Student: The target is the Rad52/22 double-strand break repair protein from Cytophagia.

Target sequence: MNSETNTNTLDILTQPIQPEEIEWRVQMQTKTGKIIVVPYITNRCVMERFDRQFGWANWQNEITEIQGGFLCKVIVTIPATDTTPAQTLFKMDGASRTDIEPVKGGISDAMKRCAVQFGLGRSLYNYPRVMIDTPDKFIPDWASQQLDVLVKKINDGSYRGGDMVVLKASYAKS

Starting minibinder: GKTLAEVMPELLRQADAGNFVAEPEKYLAQLDDEDVKLLAIAGVANRLDLTGQYDRAEATDRYLQSQ

This is the structural model for those sequences.
Amino acid sequence: MNSETNTNTLDILTQPIQPEEIEWRVQMQTKTGKIIVVPYITNRCVMERFDRQFGWANWQNEITEIQGGFLCKVIVTIPATDTTPAQTLFKMDGASRTDIEPVKGGISDAMKRCAVQFGLGRSLYNYPRVMIDTPDKFIPDWASQQLDVLVKKINDGSYRGGDMVVLKASYAKS
Amino acid sequence: GKTLAEVMPELLRQADAGNFVAEPEKYLAQLDDEDVKLLAIAGVANRLDLTGQYDRAEATDRYLQSQ
């Protein structure tokens, strides 16, 4: 037996979120010529992480429409270990209808909140607050590249900035 | 004026208690820089969302958008 006998005990859901699993969105355009951006995990991230953690056949969700929105129940089977039997458990969370695509958005939000209860994506809430120095109402390509680098630095422990960061185009021309 | 790092622990405690959304200007008064104030508000909204207080998170985001 090699040194990897415990690899199936890793918690896939709590492993660092990779840049391709994040959708950065503009939260607002400031009066000072900047935009504030926030990270969200993608629905694909939730599906792929749950498939890897539990196996595609070992998790499911149930969506119930409730007054004002949707309730999502995520049911998972935790695989047996040498010392524990397989267990079935669930977590539930809800969300309001969104303004755009109210059913699709509400269901997506409810499911993502359930995923957070399982530990997926909690690290995004500890990211520094990000402003981008641009007059655009969208995230420019140069800033997207810097956001990818920021996430990689956070994940490998080399990020040394504070609670906030302002992204600027490369200095060479400032 | 105080830095974001200096004020955020208290802001987050007050957000959890529901007090920030009721009187946001009171808690932001220690900050001088307008961009830093905006980031503090965004951070509070993020905390409220994480803790399942999404009605307060939405109200905090509306306050942010009004700034």

Tutor: Every complex here is a computed model, and every binding outcome is a prediction rather than a measurement.

Student: In the first trial, does A42V make the binder bind the target better?

Tutor: No, it is predicted to bind worse. A42, in the binder's helix 3, only grazes target Q27 and R129. Valine packs against target I36, but binder D61 loses its hydrogen bond to Q27. The branched side chain may nudge the binder out of place.

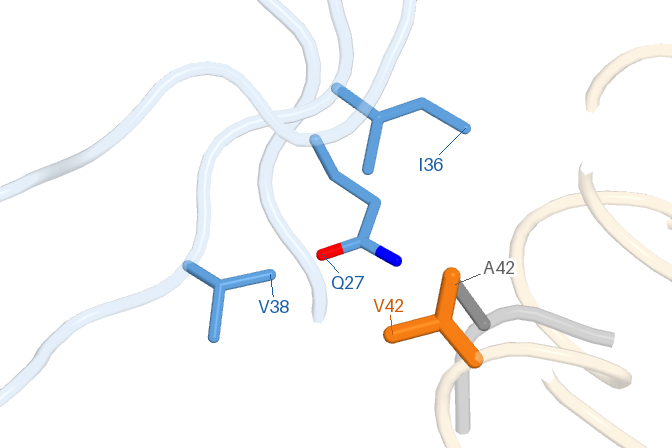
A42V beside target Q27, I36 and V38, with the old side chain gray, the new one orange and target residues blue. Here and below, any dashes link polar atoms that lie close in one sampled model; the discussion ignores those that don't recur across predictions.

Student: Is L39Y likely to make the binder stickier?

Tutor: No, it is expected to be far less sticky. L39, in helix 3, nestles among target I36, R129, M131 and M164, whereas the tyrosine variant cannot be placed reliably. This largely hydrophobic patch probably has no room for a large ring with a polar tip.

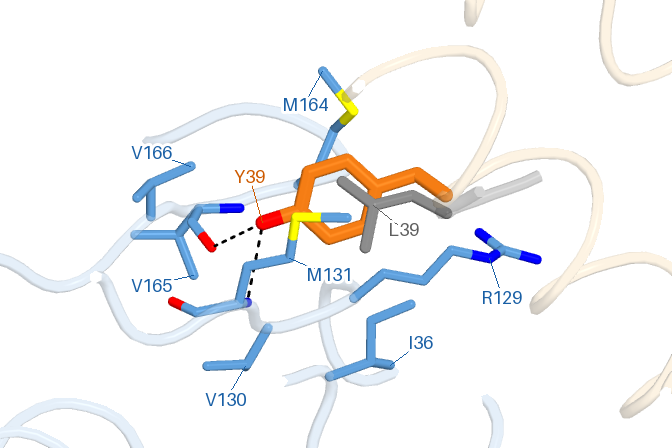
L39Y amid target I36, R129, M131 and M164.

Student: Q65N would impair recognition of the target. True?

Tutor: True, predicted recognition suffers. Q65, in helix 4, hydrogen-bonds to the backbone of target Q27, while asparagine merely brushes Q27 and M28. It offers the same amide, but being one carbon shorter, it seems unable to reach.

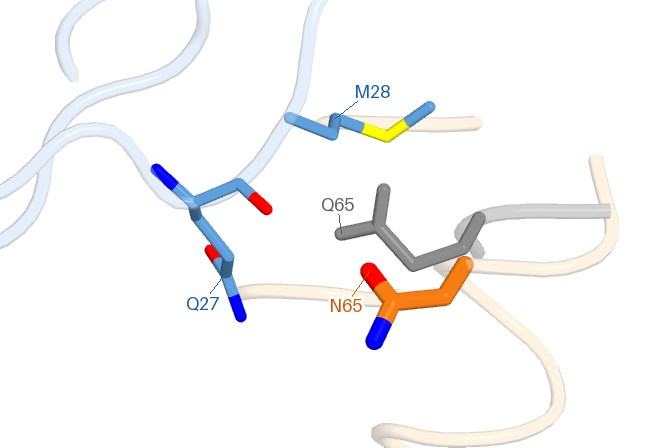
Q65N next to target Q27 and M28.

Student: Were the binder to carry D49M, how would it fare?

Tutor: Far worse, by prediction, than the template, our best design so far and still the starting sequence. D49, in helix 3, forms a salt bridge with target R113 and a hydrogen bond to target Y125. With methionine, no dependable bound arrangement emerges, plausibly because the arginine loses its opposite charge.

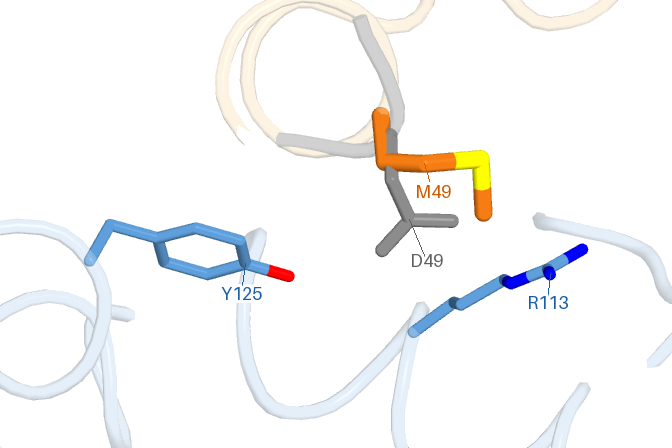
D49M with target R113 and Y125.

Student: What's the binding verdict on R47Y?

Tutor: Favorable: predicted binding is stronger, and the swap enters the template. R47, in helix 3, has no lasting target contact, but tyrosine packs against target Y125, probably a good match of aromatic surfaces. Binder L4 and A5 also gain contacts with target D163, although binder N46 and D49 lose theirs with Y125.

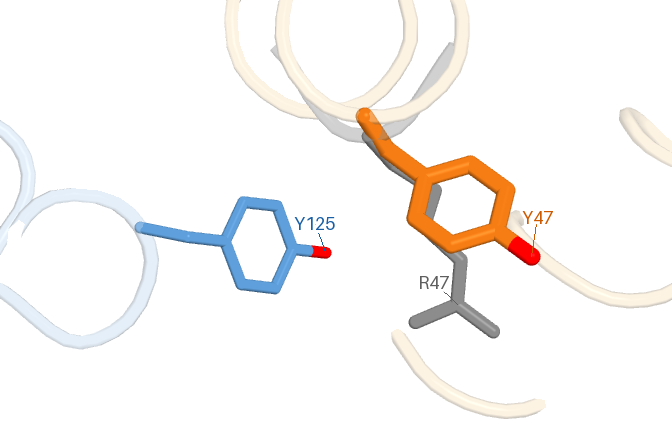
R47Y beside target Y125.

Student: Is G43W affinity-enhancing, affinity-reducing or neutral?

Tutor: Affinity-reducing in the model. G43, in helix 3, hardly meets the target. Tryptophan reaches target R129 and D163, but binder L4 and A5 lose their backbone hydrogen bonds to D163. The bulky ring appears to gain its contacts by displacing more useful ones.

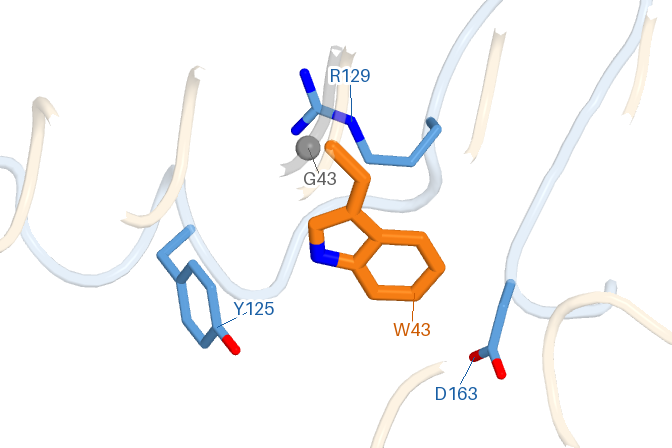
G43W near target Y125, R129 and D163.

Student: Does D35M improve binding?

Tutor: No, predicted binding drops sharply. D35, in helix 3, hydrogen-bonds to target T32, forms a salt bridge with K34 and rests against M131. The methionine variant has no trustworthy placement, so its contacts are unknown, but losing the carboxylate is a likely cause.

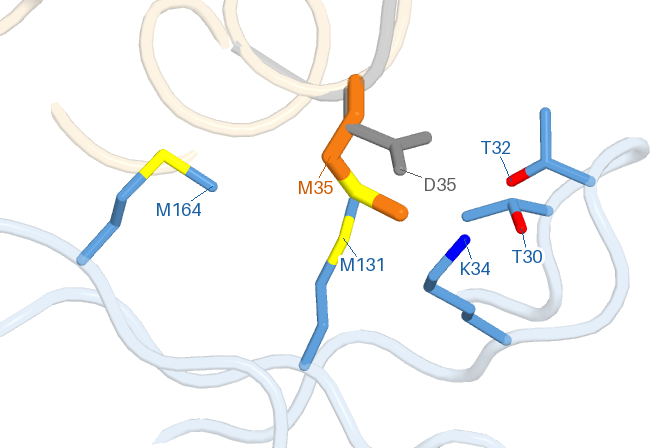
D35M, laid onto the template's pose, with target T32, K34 and M131.

Student: Is L12F likely to make the binder stickier?

Tutor: Yes, it is predicted to be stickier, and it joins R47Y in the template. L12, in helix 1, only skims target Y125, whereas phenylalanine packs against it. The larger ring seems to close a gap. Binder N46 also gains packing with target V38 and a hydrogen bond to the backbone of target P39.

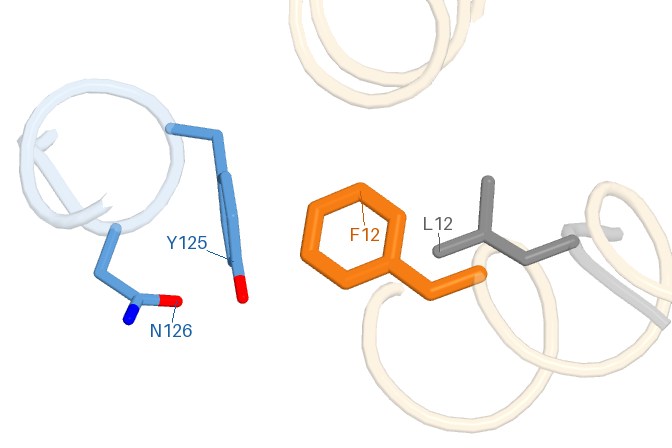
L12F beside target Y125 and N126.

Student: N46H would impair recognition. True?

Tutor: Not true; modelled recognition improves, so the template takes this swap too. Histidine keeps this helix 3 position's contact with target V38 and its bond to the P39 backbone, and adds packing against P39, Y40, L124 and Y125. Its ring apparently fills the site while still supplying a hydrogen-bonding nitrogen.

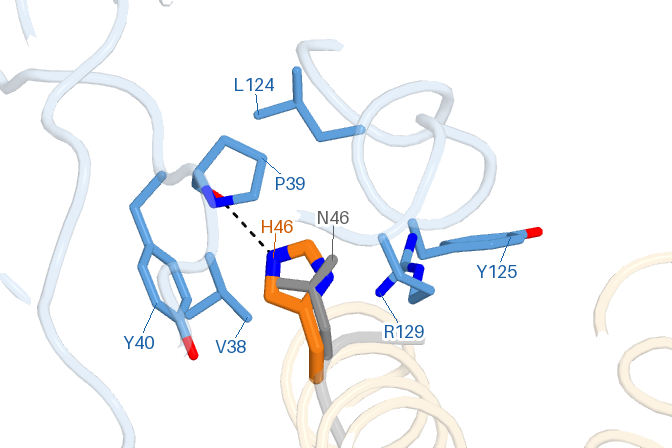
N46H among target V38, P39, Y40, L124 and Y125.

Student: How would a binder carrying L4D fare against the template?

Tutor: About on par, as computed, so L4 stays. This helix 1 leucine lies against target R129, D163 and M164. Aspartate touches only D163, hydrogen-bonding to its backbone. Binder A5 lets go of D163, while binder L39 picks up target V130. The contacts don't clearly explain why the losses cost so little.

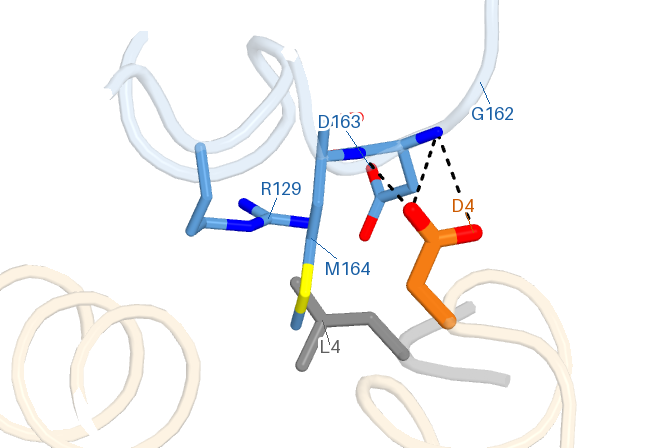
L4D with target R129, D163 and M164.

Student: What's the verdict on D35L?

Tutor: Unfavorable: weaker predicted binding. Leucine packs against target K34 and M131, but gives up aspartate's hydrogen bond to T32 and salt bridge with K34. The two side chains have similar shapes, which suggests that the polar chemistry is what matters.

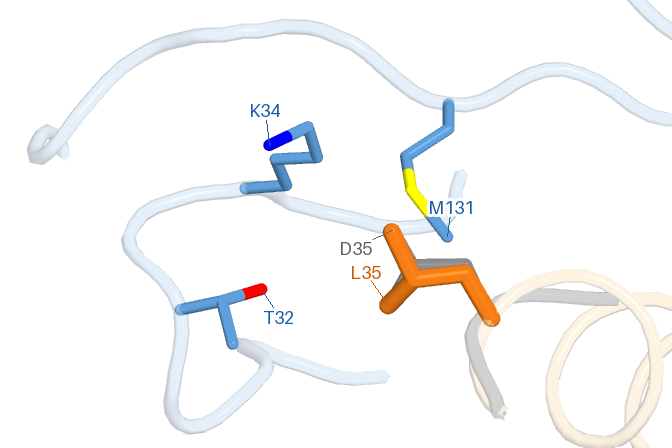
D35L near target T32, K34 and M131.

Student: How would you categorise L39V?

Tutor: Affinity-neutral by prediction, and the template keeps L39. Valine touches the same target residues: I36, R129, M131 and M164. Set beside the tyrosine trial, this suggests the patch tolerates a smaller aliphatic side chain much better than a larger aromatic one.

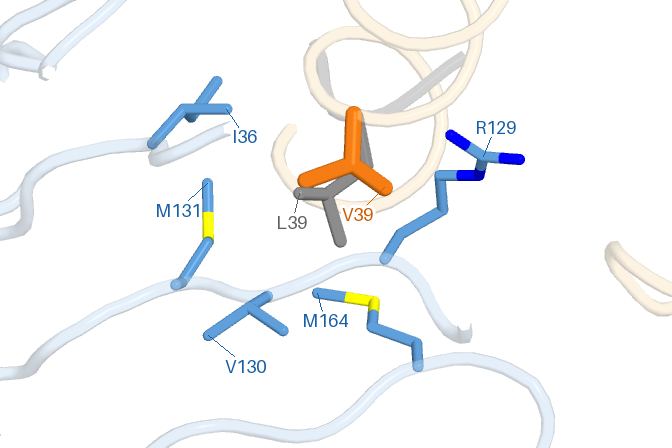
L39V amid target I36, R129, M131 and M164.

Student: Does D35F make it bind better?

Tutor: No, it is predicted to bind far worse. Phenylalanine leans on target T32 and M131, but the hydrogen bond and the salt bridge with target K34 vanish. As with methionine and leucine, hydrophobic surface seems a poor substitute for the charge.

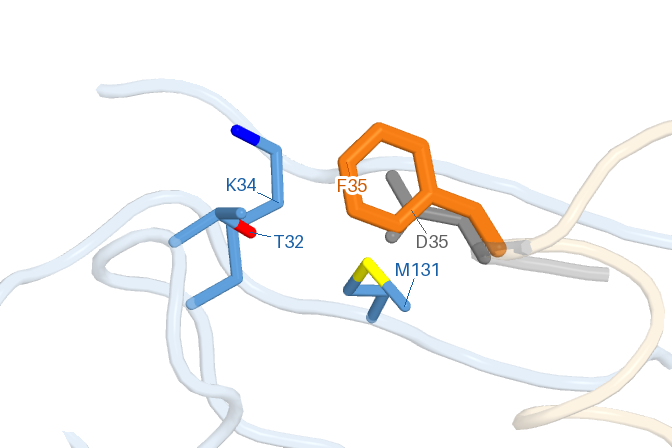
D35F beside target T32, K34 and M131.

Student: Is Y54N likely to make the binder stickier?

Tutor: No, expected binding is about unchanged, so Y54 remains. This helix 4 tyrosine hydrogen-bonds to target D93 and packs against D93 and R113. Asparagine still bonds to D93 and touches R113, and adds a hydrogen bond to the backbone of target G94, perhaps offsetting the lost ring.

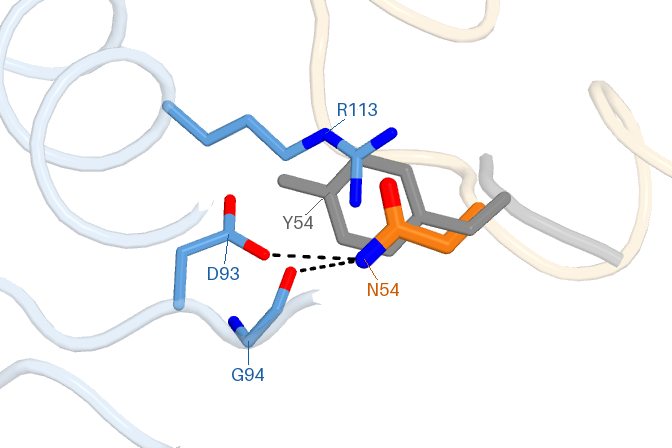
Y54N with target D93, G94 and R113.

Student: H46Q would impair recognition. True?

Tutor: True, according to the prediction. Glutamine keeps the bond to the backbone of target P39 and adds one to R129, but no longer packs against P39, Y40 or L124. Binder D49 and L50 also lose contacts with target Y40. An extra hydrogen bond apparently cannot replace the ring's fit.

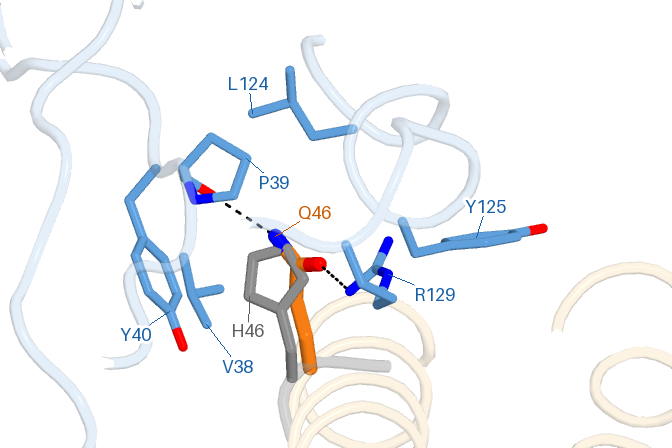
H46Q among target P39, Y40, L124 and R129.

Student: Were the binder to carry H46V, how would it fare?

Tutor: Far worse than the template, in the model. Valine touches only target V38 and Y125. It loses the same packing as glutamine and also the hydrogen bond to target P39, which may explain the steeper fall.

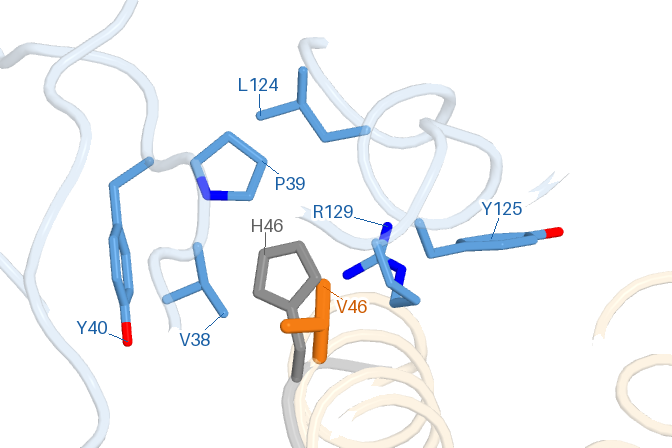
H46V among target V38, P39, Y40, L124 and Y125.

Student: Which design comes out best overall?

Tutor: The one carrying L12F+N46H+R47Y. It is predicted to bind far better than the start, and its interface is modelled with confidence.

Final sequence: GKTLAEVMPELFRQADAGNFVAEPEKYLAQLDDEDVKLLAIAGVAHYLDLTGQYDRAEATDRYLQSQ

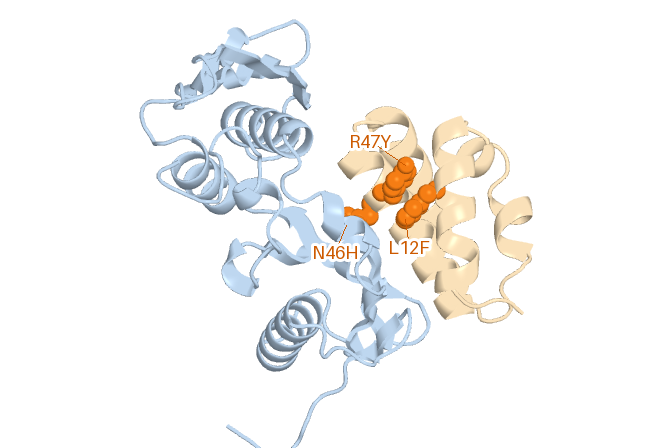
The whole final complex, with the target pale blue, the binder pale orange and the side chains of L12F+N46H+R47Y as orange spheres.

Student: So what does this target want from a binder?

Tutor: The predictions favor rings around target Y125: phenylalanine at binder position 12, tyrosine at 47, and histidine at 46, where it both packs broadly and hydrogen-bonds to the backbone of target P39. They favor aspartates at binder positions 35 and 49, facing target K34 and R113, and leucine or valine at 39. At 65, they prefer glutamine, which reaches the backbone of target Q27. Binder positions 4 and 54 look more forgiving, though each has only one swap as evidence.

The predictions argue against hydrophobic replacements for either aspartate, a bulky ring at 39, giving up the ring at 46, or shortening 65. They also favor leaving 42 and 43 small, since the larger side chains tried there gain contacts while hydrogen bonds elsewhere are lost.